# A minibinder against a DUF3135 domain-containing protein

A tryptophan on a helix of the target, a DUF3135 domain-containing protein, offers a broad aromatic surface to an 85-residue minibinder. All structures and binding effects described here are computer predictions, not laboratory measurements.

Target: MPFKPPLTLEDLHEIQQRPPSAENTRRLLWEIKRMRSLLLRLDQVSCDLRRPSGLMGDIYDELMQHISAEPCVVERKEWTAEILEAPYKLRKGMGPR

Starting binder: GEPDMPDEDLERLLREAAEIQYRVLTNPKSIDIEETVEELQAIAAEIRGDSPLAQAARKQVENALLDLFDVKSDKAFAKLLGEDQ

In silico complex, binder last:
């Protein structure tokens, strides 16, 4: 699924210039969801990323620590681990499939 | 470790997980989360051994679950916002 179009700075200025509204709250919350999906994708591919050399490597390390601590990333990892580490019910089907 | 499987069986399991991932990525609105979790769990339960191909098949299952989580999250978010007509 492609990502939703992001809000531009112009969109944010328009939202800021008006009184709060349910529609603009919804627009902002979906923008946050879009950004969370990007973080999930970044975390998904992170094992294939190469740490830069030099000073940029320190920045990379800090960035990866922040990404790994994001609530959406933690929630996804916990969900996946729960699914893959849960015993399959062997009483049904009599053994691994 | 566990007994090794024939490569043919491991390649089949890898393909099955990849096909699920493809379905999740290309037609997410049609995905039943619980049914898809059960499919992926069944595939994971069949993978035996520690060969590179077995590890790749397990990784493919994990990748499909990662994509499934994003779909699950979209559905939950839409429901929270009242947009899940």

The binder's helix 3 runs from that target residue, Trp79, past the polar Gln44 and Lys33 to Trp30. Helix 2 meets target Trp79 and Ile83. Each mutant derives from the working design, the best binder so far. Mutated residues always belong to the binder, and their contact partners to the target.

## Helices 2 and 3 across the site

With Val37 to Ile, Asp70 to Ser and Phe77 to Val, predicted affinity falls. Ile37 still lies against target Trp79 and Ile83, but Ser70 replaces a salt bridge to Lys33 and a hydrogen bond to Ser37 with a hydrogen bond to Lys33. Val77 reaches Trp30 without the ring's contacts to Leu29 and Lys33. Either loss could contribute.

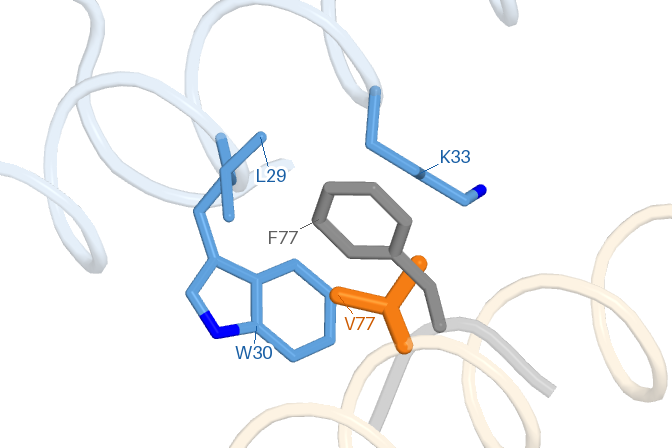
Phe77 to Val, with the old side chain gray, the new one orange, and target Leu29, Trp30 and Lys33 blue. Only one of the repeated predictions is pictured each time, with dashes for its possible hydrogen bonds; the text counts only contacts that most of the models share.

For the Ala42 to Gly mutant, computed affinity stays about level. Alanine has no steady contact to lose, and glycine only grazes target Tyr88.

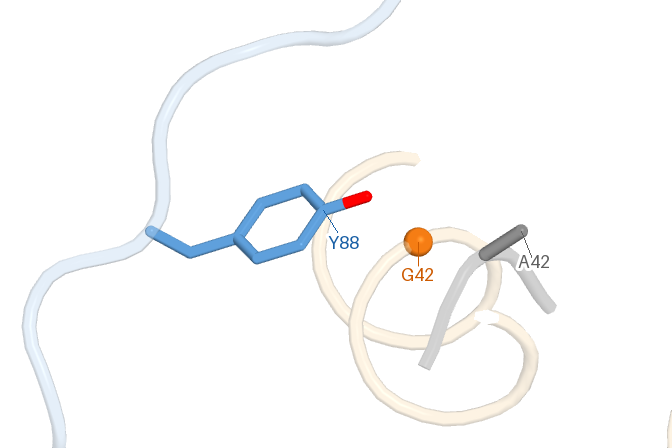
Ala42 to Gly beside target Tyr88.

With Glu62 to Leu, Phe69 to Pro and Lys72 to Leu, the binder is expected to bind far less tightly. No reliable binding arrangement emerges. Phe69 normally rests against target Leu40, Glu75, Arg76 and Trp79. Proline removes that ring and tends to break helices, making it the likeliest cause, although it is not tested alone.

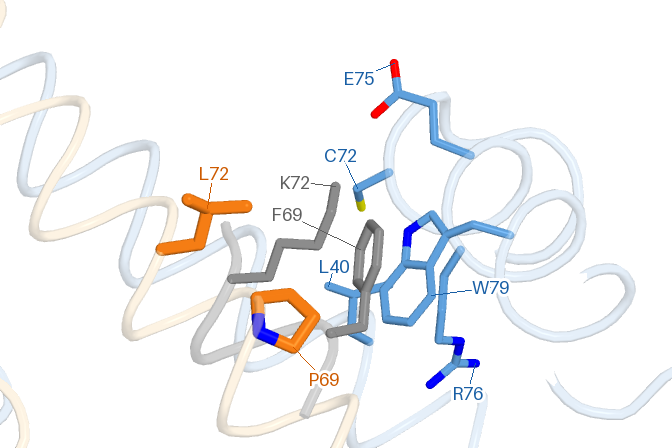
Phe69 to Pro and Lys72 to Leu, with target Leu40, Glu75, Arg76 and Trp79.

With Ala44 to Phe and Lys72 to Arg, the mutant likely ranks above the working design, and replaces it. Phe44 packs against target Leu84, which alanine scarcely reaches, while Arg72 lies on Trp79 as lysine does. Added hydrophobic burial is a plausible explanation, but the two effects are not separated.

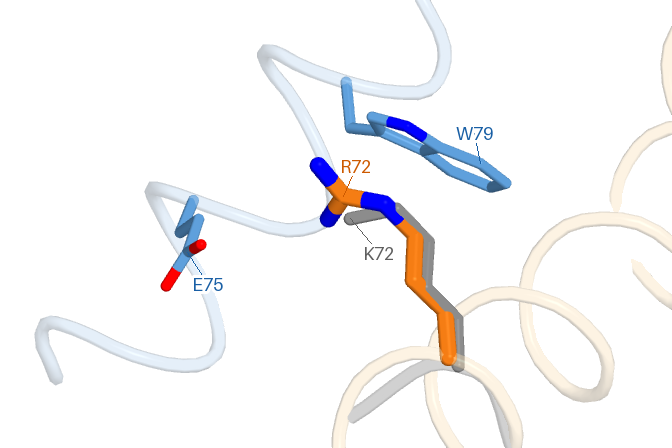
Lys72 to Arg near target Glu75 and Trp79.

## The Arg76 and Trp79 patch

With Leu66 to Lys, Phe69 to Tyr and Arg72 to Lys, modelled affinity stays roughly where it was. Lys66 preserves leucine's packing on target Gln44 and Arg76, and Lys72 remains on Trp79. Tyr69 keeps the ring's partners except Glu75. The working design is retained.

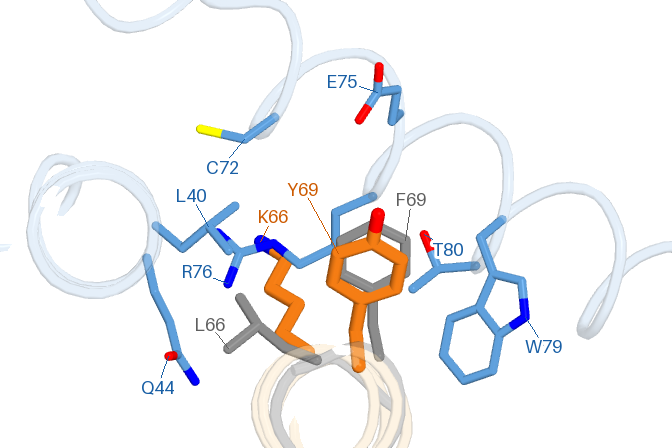
Phe69 to Tyr and Leu66 to Lys, with target Leu40, Gln44, Arg76 and Trp79.

For Phe69 to Tyr alone, predicted affinity falls. The ring's partners are unchanged, so the contacts do not explain this. The hydroxyl may be awkward to bury, a cost that the accompanying mutations may offset in the preceding mutant.

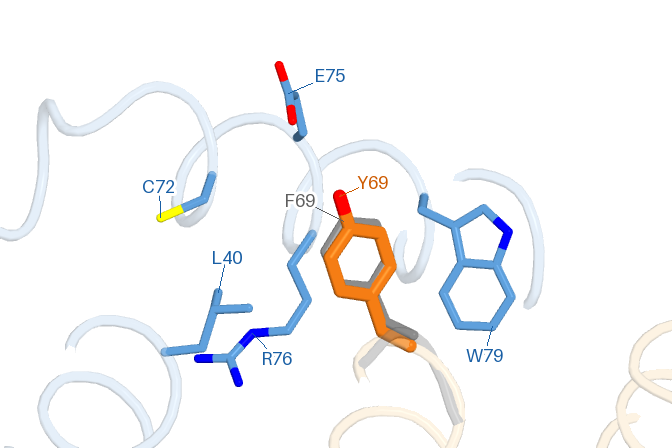
Phe69 to Tyr among target Leu40, Glu75, Arg76 and Trp79.

## The Ile83 and Trp30 ends

With Leu25 to Trp, Gln41 to Val and Phe44 to Leu, the binder is expected to bind less tightly. Trp25 gains packing on target Arg41, and Leu44 still meets Leu84. Valine, however, cannot make glutamine's hydrogen bond to the Ile83 backbone, and it gives up close packing on Ile83 and Tyr88. These losses may outweigh the gain.

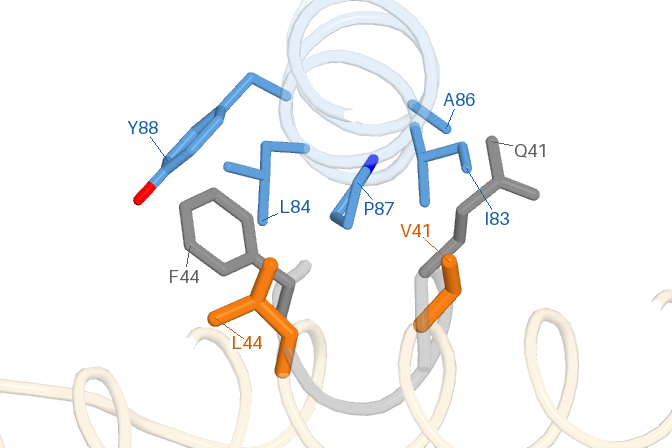
Gln41 to Val and Phe44 to Leu, with target Ile83, Leu84 and Tyr88.

With Glu38 to Pro, Glu62 to Ala and Phe77 to Met, the mutant likely ranks alongside the working design. Neither glutamate has a firm target contact. Met77 keeps Trp30 and exchanges Lys33 for Leu29, suggesting that a long hydrophobic chain can substitute for the ring.

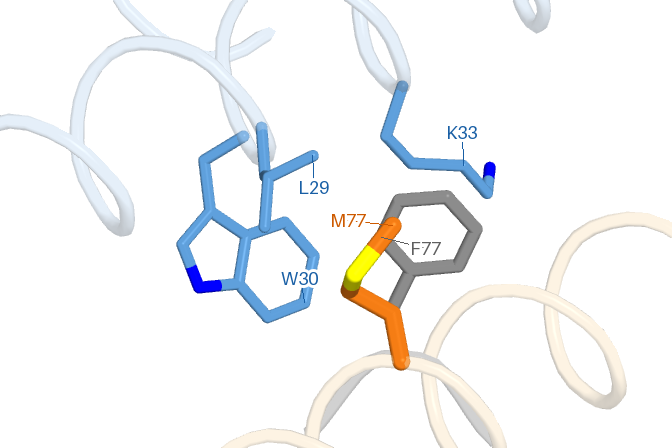
Phe77 to Met beside target Leu29, Trp30 and Lys33.

With Leu66 to Lys, Asp70 to Asn and Leu81 to Met, computed affinity rises, and all three mutations are carried forward. Lys66 again packs on target Gln44 and Arg76. Asn70 hydrogen-bonds to Arg76 instead of engaging Lys33 and Ser37, while binder Ser73 picks up Lys33. The flexible Met81 adds packing on Arg26 to leucine's contacts with Leu29 and Trp30. No single mutation can be credited.

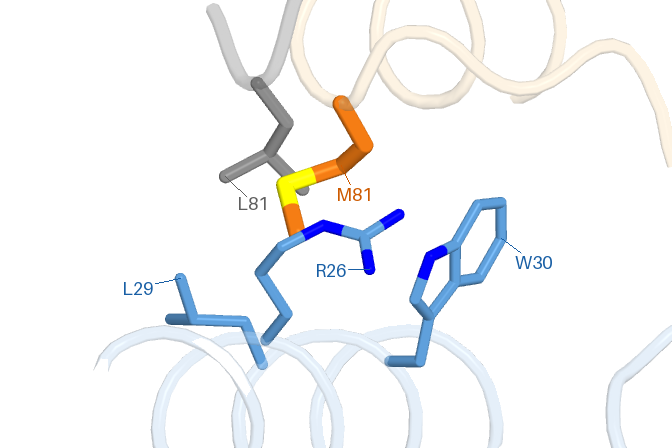
Leu81 to Met against target Arg26, Leu29 and Trp30.

## Around target Gln44, Leu84 and Tyr88

For the mutant combining Asp67 to Glu, Asp84 to Glu and Gln85 to Arg, predicted affinity stays about level. The longer Glu67 keeps the hydrogen bond to target Gln44 and adds a salt bridge to Arg41, with no evident benefit. Binder positions 84 and 85 make no steady contact before or after.

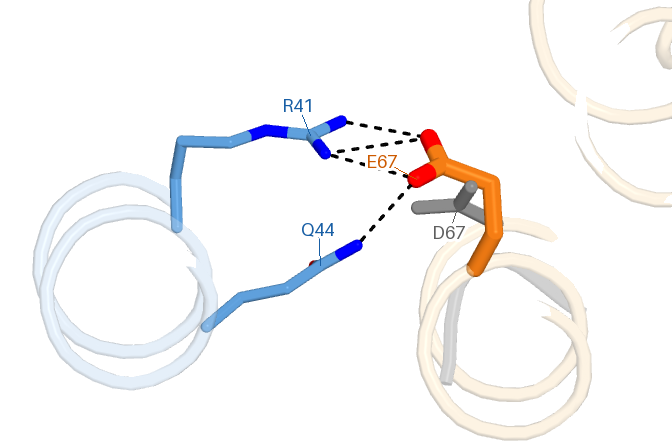
Asp67 to Glu with target Arg41 and Gln44.

With Glu39 to Arg, Leu65 to Gln and Glu83 to Gln, the binder is expected to bind far less tightly. Position 39 stays clear of the target. Gln65 places a polar amide against the hydrophobic Trp79, Ile83 and Leu84, previously covered by leucine. Binder Gln83 loses glutamate's salt bridges to Lys4 and Arg26 and its hydrogen bond to Trp30. Both changes are plausibly costly.

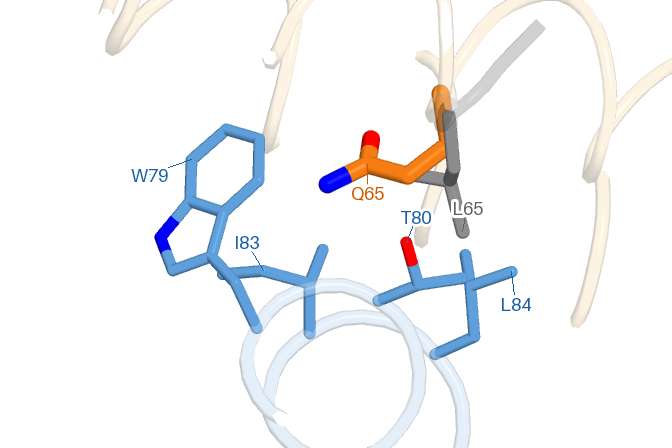
Leu65 to Gln among target Trp79, Thr80, Ile83 and Leu84.

With Ala42 to Gly, now in the updated background, the mutant again likely ranks alongside the working design. Alanine brushes target Tyr88, and glycine brushes Tyr88 and Arg91, consistent with a peripheral position.

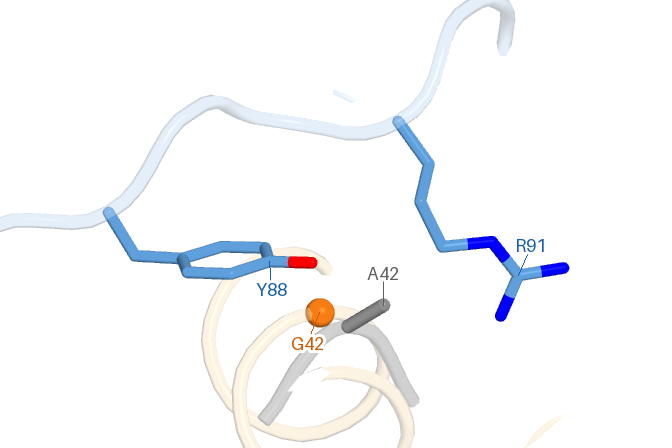
Ala42 to Gly near target Tyr88 and Arg91.

With Asp67 to Ser, modelled affinity rises, and this mutant becomes the working design. Serine keeps the hydrogen bond to target Gln44, and binder Asn70 gains one to the same residue. A small neutral group may let these bonds form without the cost of stripping water from a carboxylate.

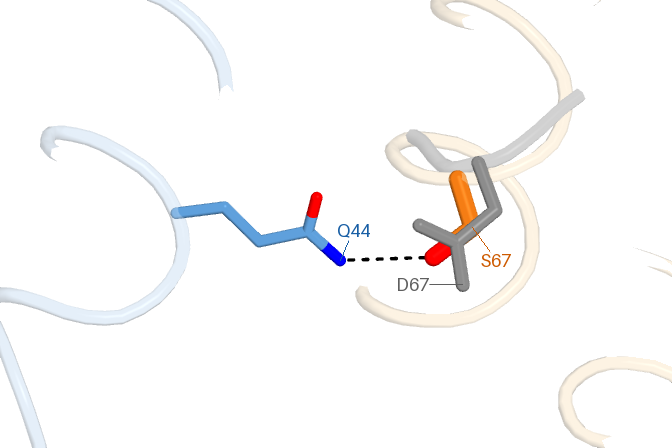
Asp67 to Ser beside target Gln44.

## The Trp30 patch and the polar middle

For the mutant combining Val37 to His, Glu38 to Asn and Met81 to Phe, predicted affinity falls sharply. The binder shifts on the target. His37 puts a larger, polar ring against Trp79 and Ile83, Phe81 loses Arg26, and position 38 still has no steady contact. Binder Gln41 loses its bond to the Ile83 backbone, and Leu65 leaves Trp79. Crowding at position 37 may drive the shift, though this is not isolated.

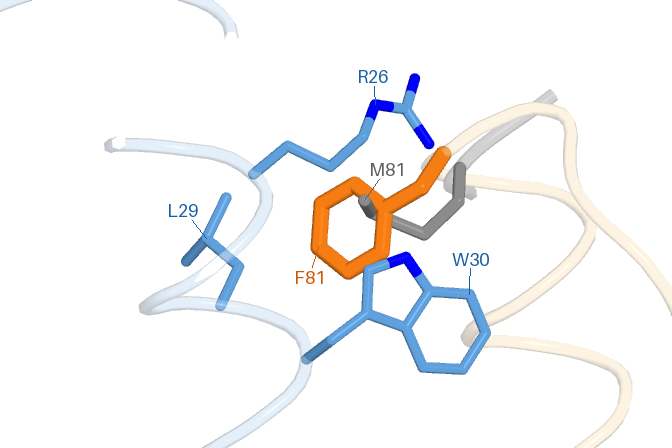
Met81 to Phe with target Arg26, Leu29 and Trp30.

With Asn70 to Tyr, the binder is expected to bind less tightly. Tyrosine keeps the hydrogen bonds to target Gln44 and Arg76, and it both packs on Leu40 and Arg41 and bonds to their backbone. Binder Leu65 loses Thr80, but the contacts otherwise offer little explanation. The ring may be too bulky here.

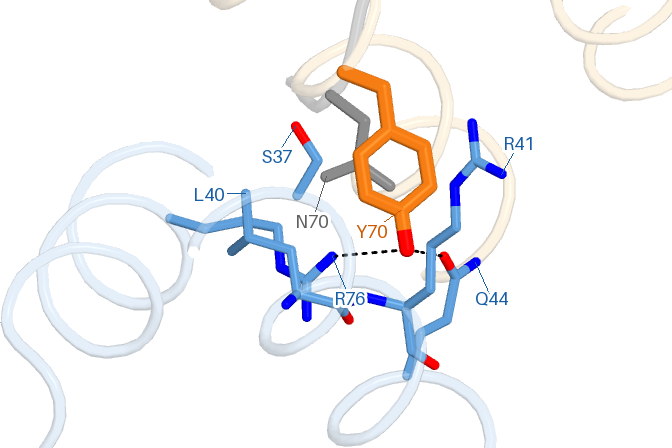
Asn70 to Tyr among target Leu40, Arg41, Gln44 and Arg76.

With Ala42 to Met, Ala78 to Phe and Met81 to Phe, the mutant likely ranks below the working design. Met42 makes no steady contact. Phe78 packs on target Met1 and Trp30, but Phe81 loses Trp30, and binder Glu83 loses its salt bridge to Arg26 and hydrogen bond to Trp30. The added rings may displace these polar interactions.

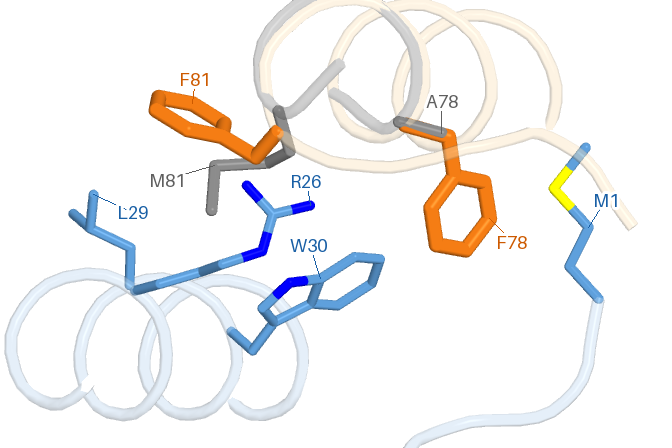
Met81 to Phe and Ala78 to Phe, with target Met1, Arg26, Leu29 and Trp30.

## The complete interface

The best design overall is the Asp67 to Ser mutant, which also carries Phe44, Lys66, Asn70, Arg72 and Met81. It is predicted to bind far better than the starting binder, with a confidently modelled interface.

Final binder: GEPDMPDEDLERLLREAAEIQYRVLTNPKSIDIEETVEELQAIFAEIRGDSPLAQAARKQVENALKSLFNVRSDKAFAKLMGEDQ

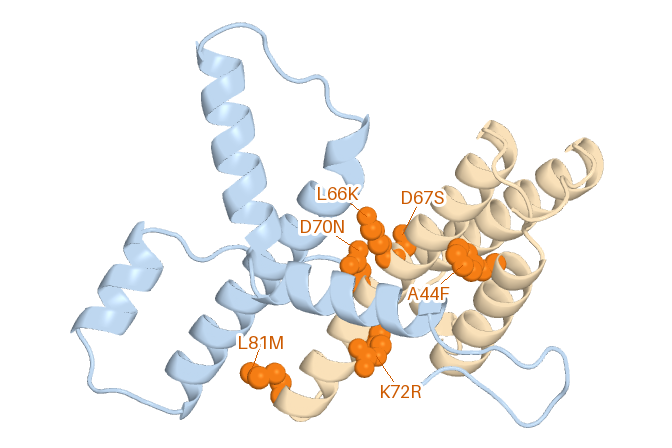
The final complex, with the target pale blue, the binder pale orange and side chains that differ from the start as orange spheres.

The predictions favor hydrophobic cover at both ends of the site. Binder Val37, Phe44, Leu65 and Phe69 cover target Trp79, Ile83 and Leu84, with Gln41 bonding to the Ile83 backbone. At the other end, Phe or Met at binder position 77 and Met81 cover target Leu29 and Trp30, while the acidic Glu83 pairs with Arg26. Between them, the predictions favor small neutral hydrogen-bonding side chains, binder Ser67 and Asn70, facing target Gln44 and Arg76.

Tyrosine at binder position 69 or 70 is disfavored on its own. Evidence from combined mutations also argues against proline at 69, polar residues at 37 or 65, valine at 41 or 77, phenylalanine at 81 and removal of the charge at 83. Extra contacts alone do not ensure tighter predicted binding.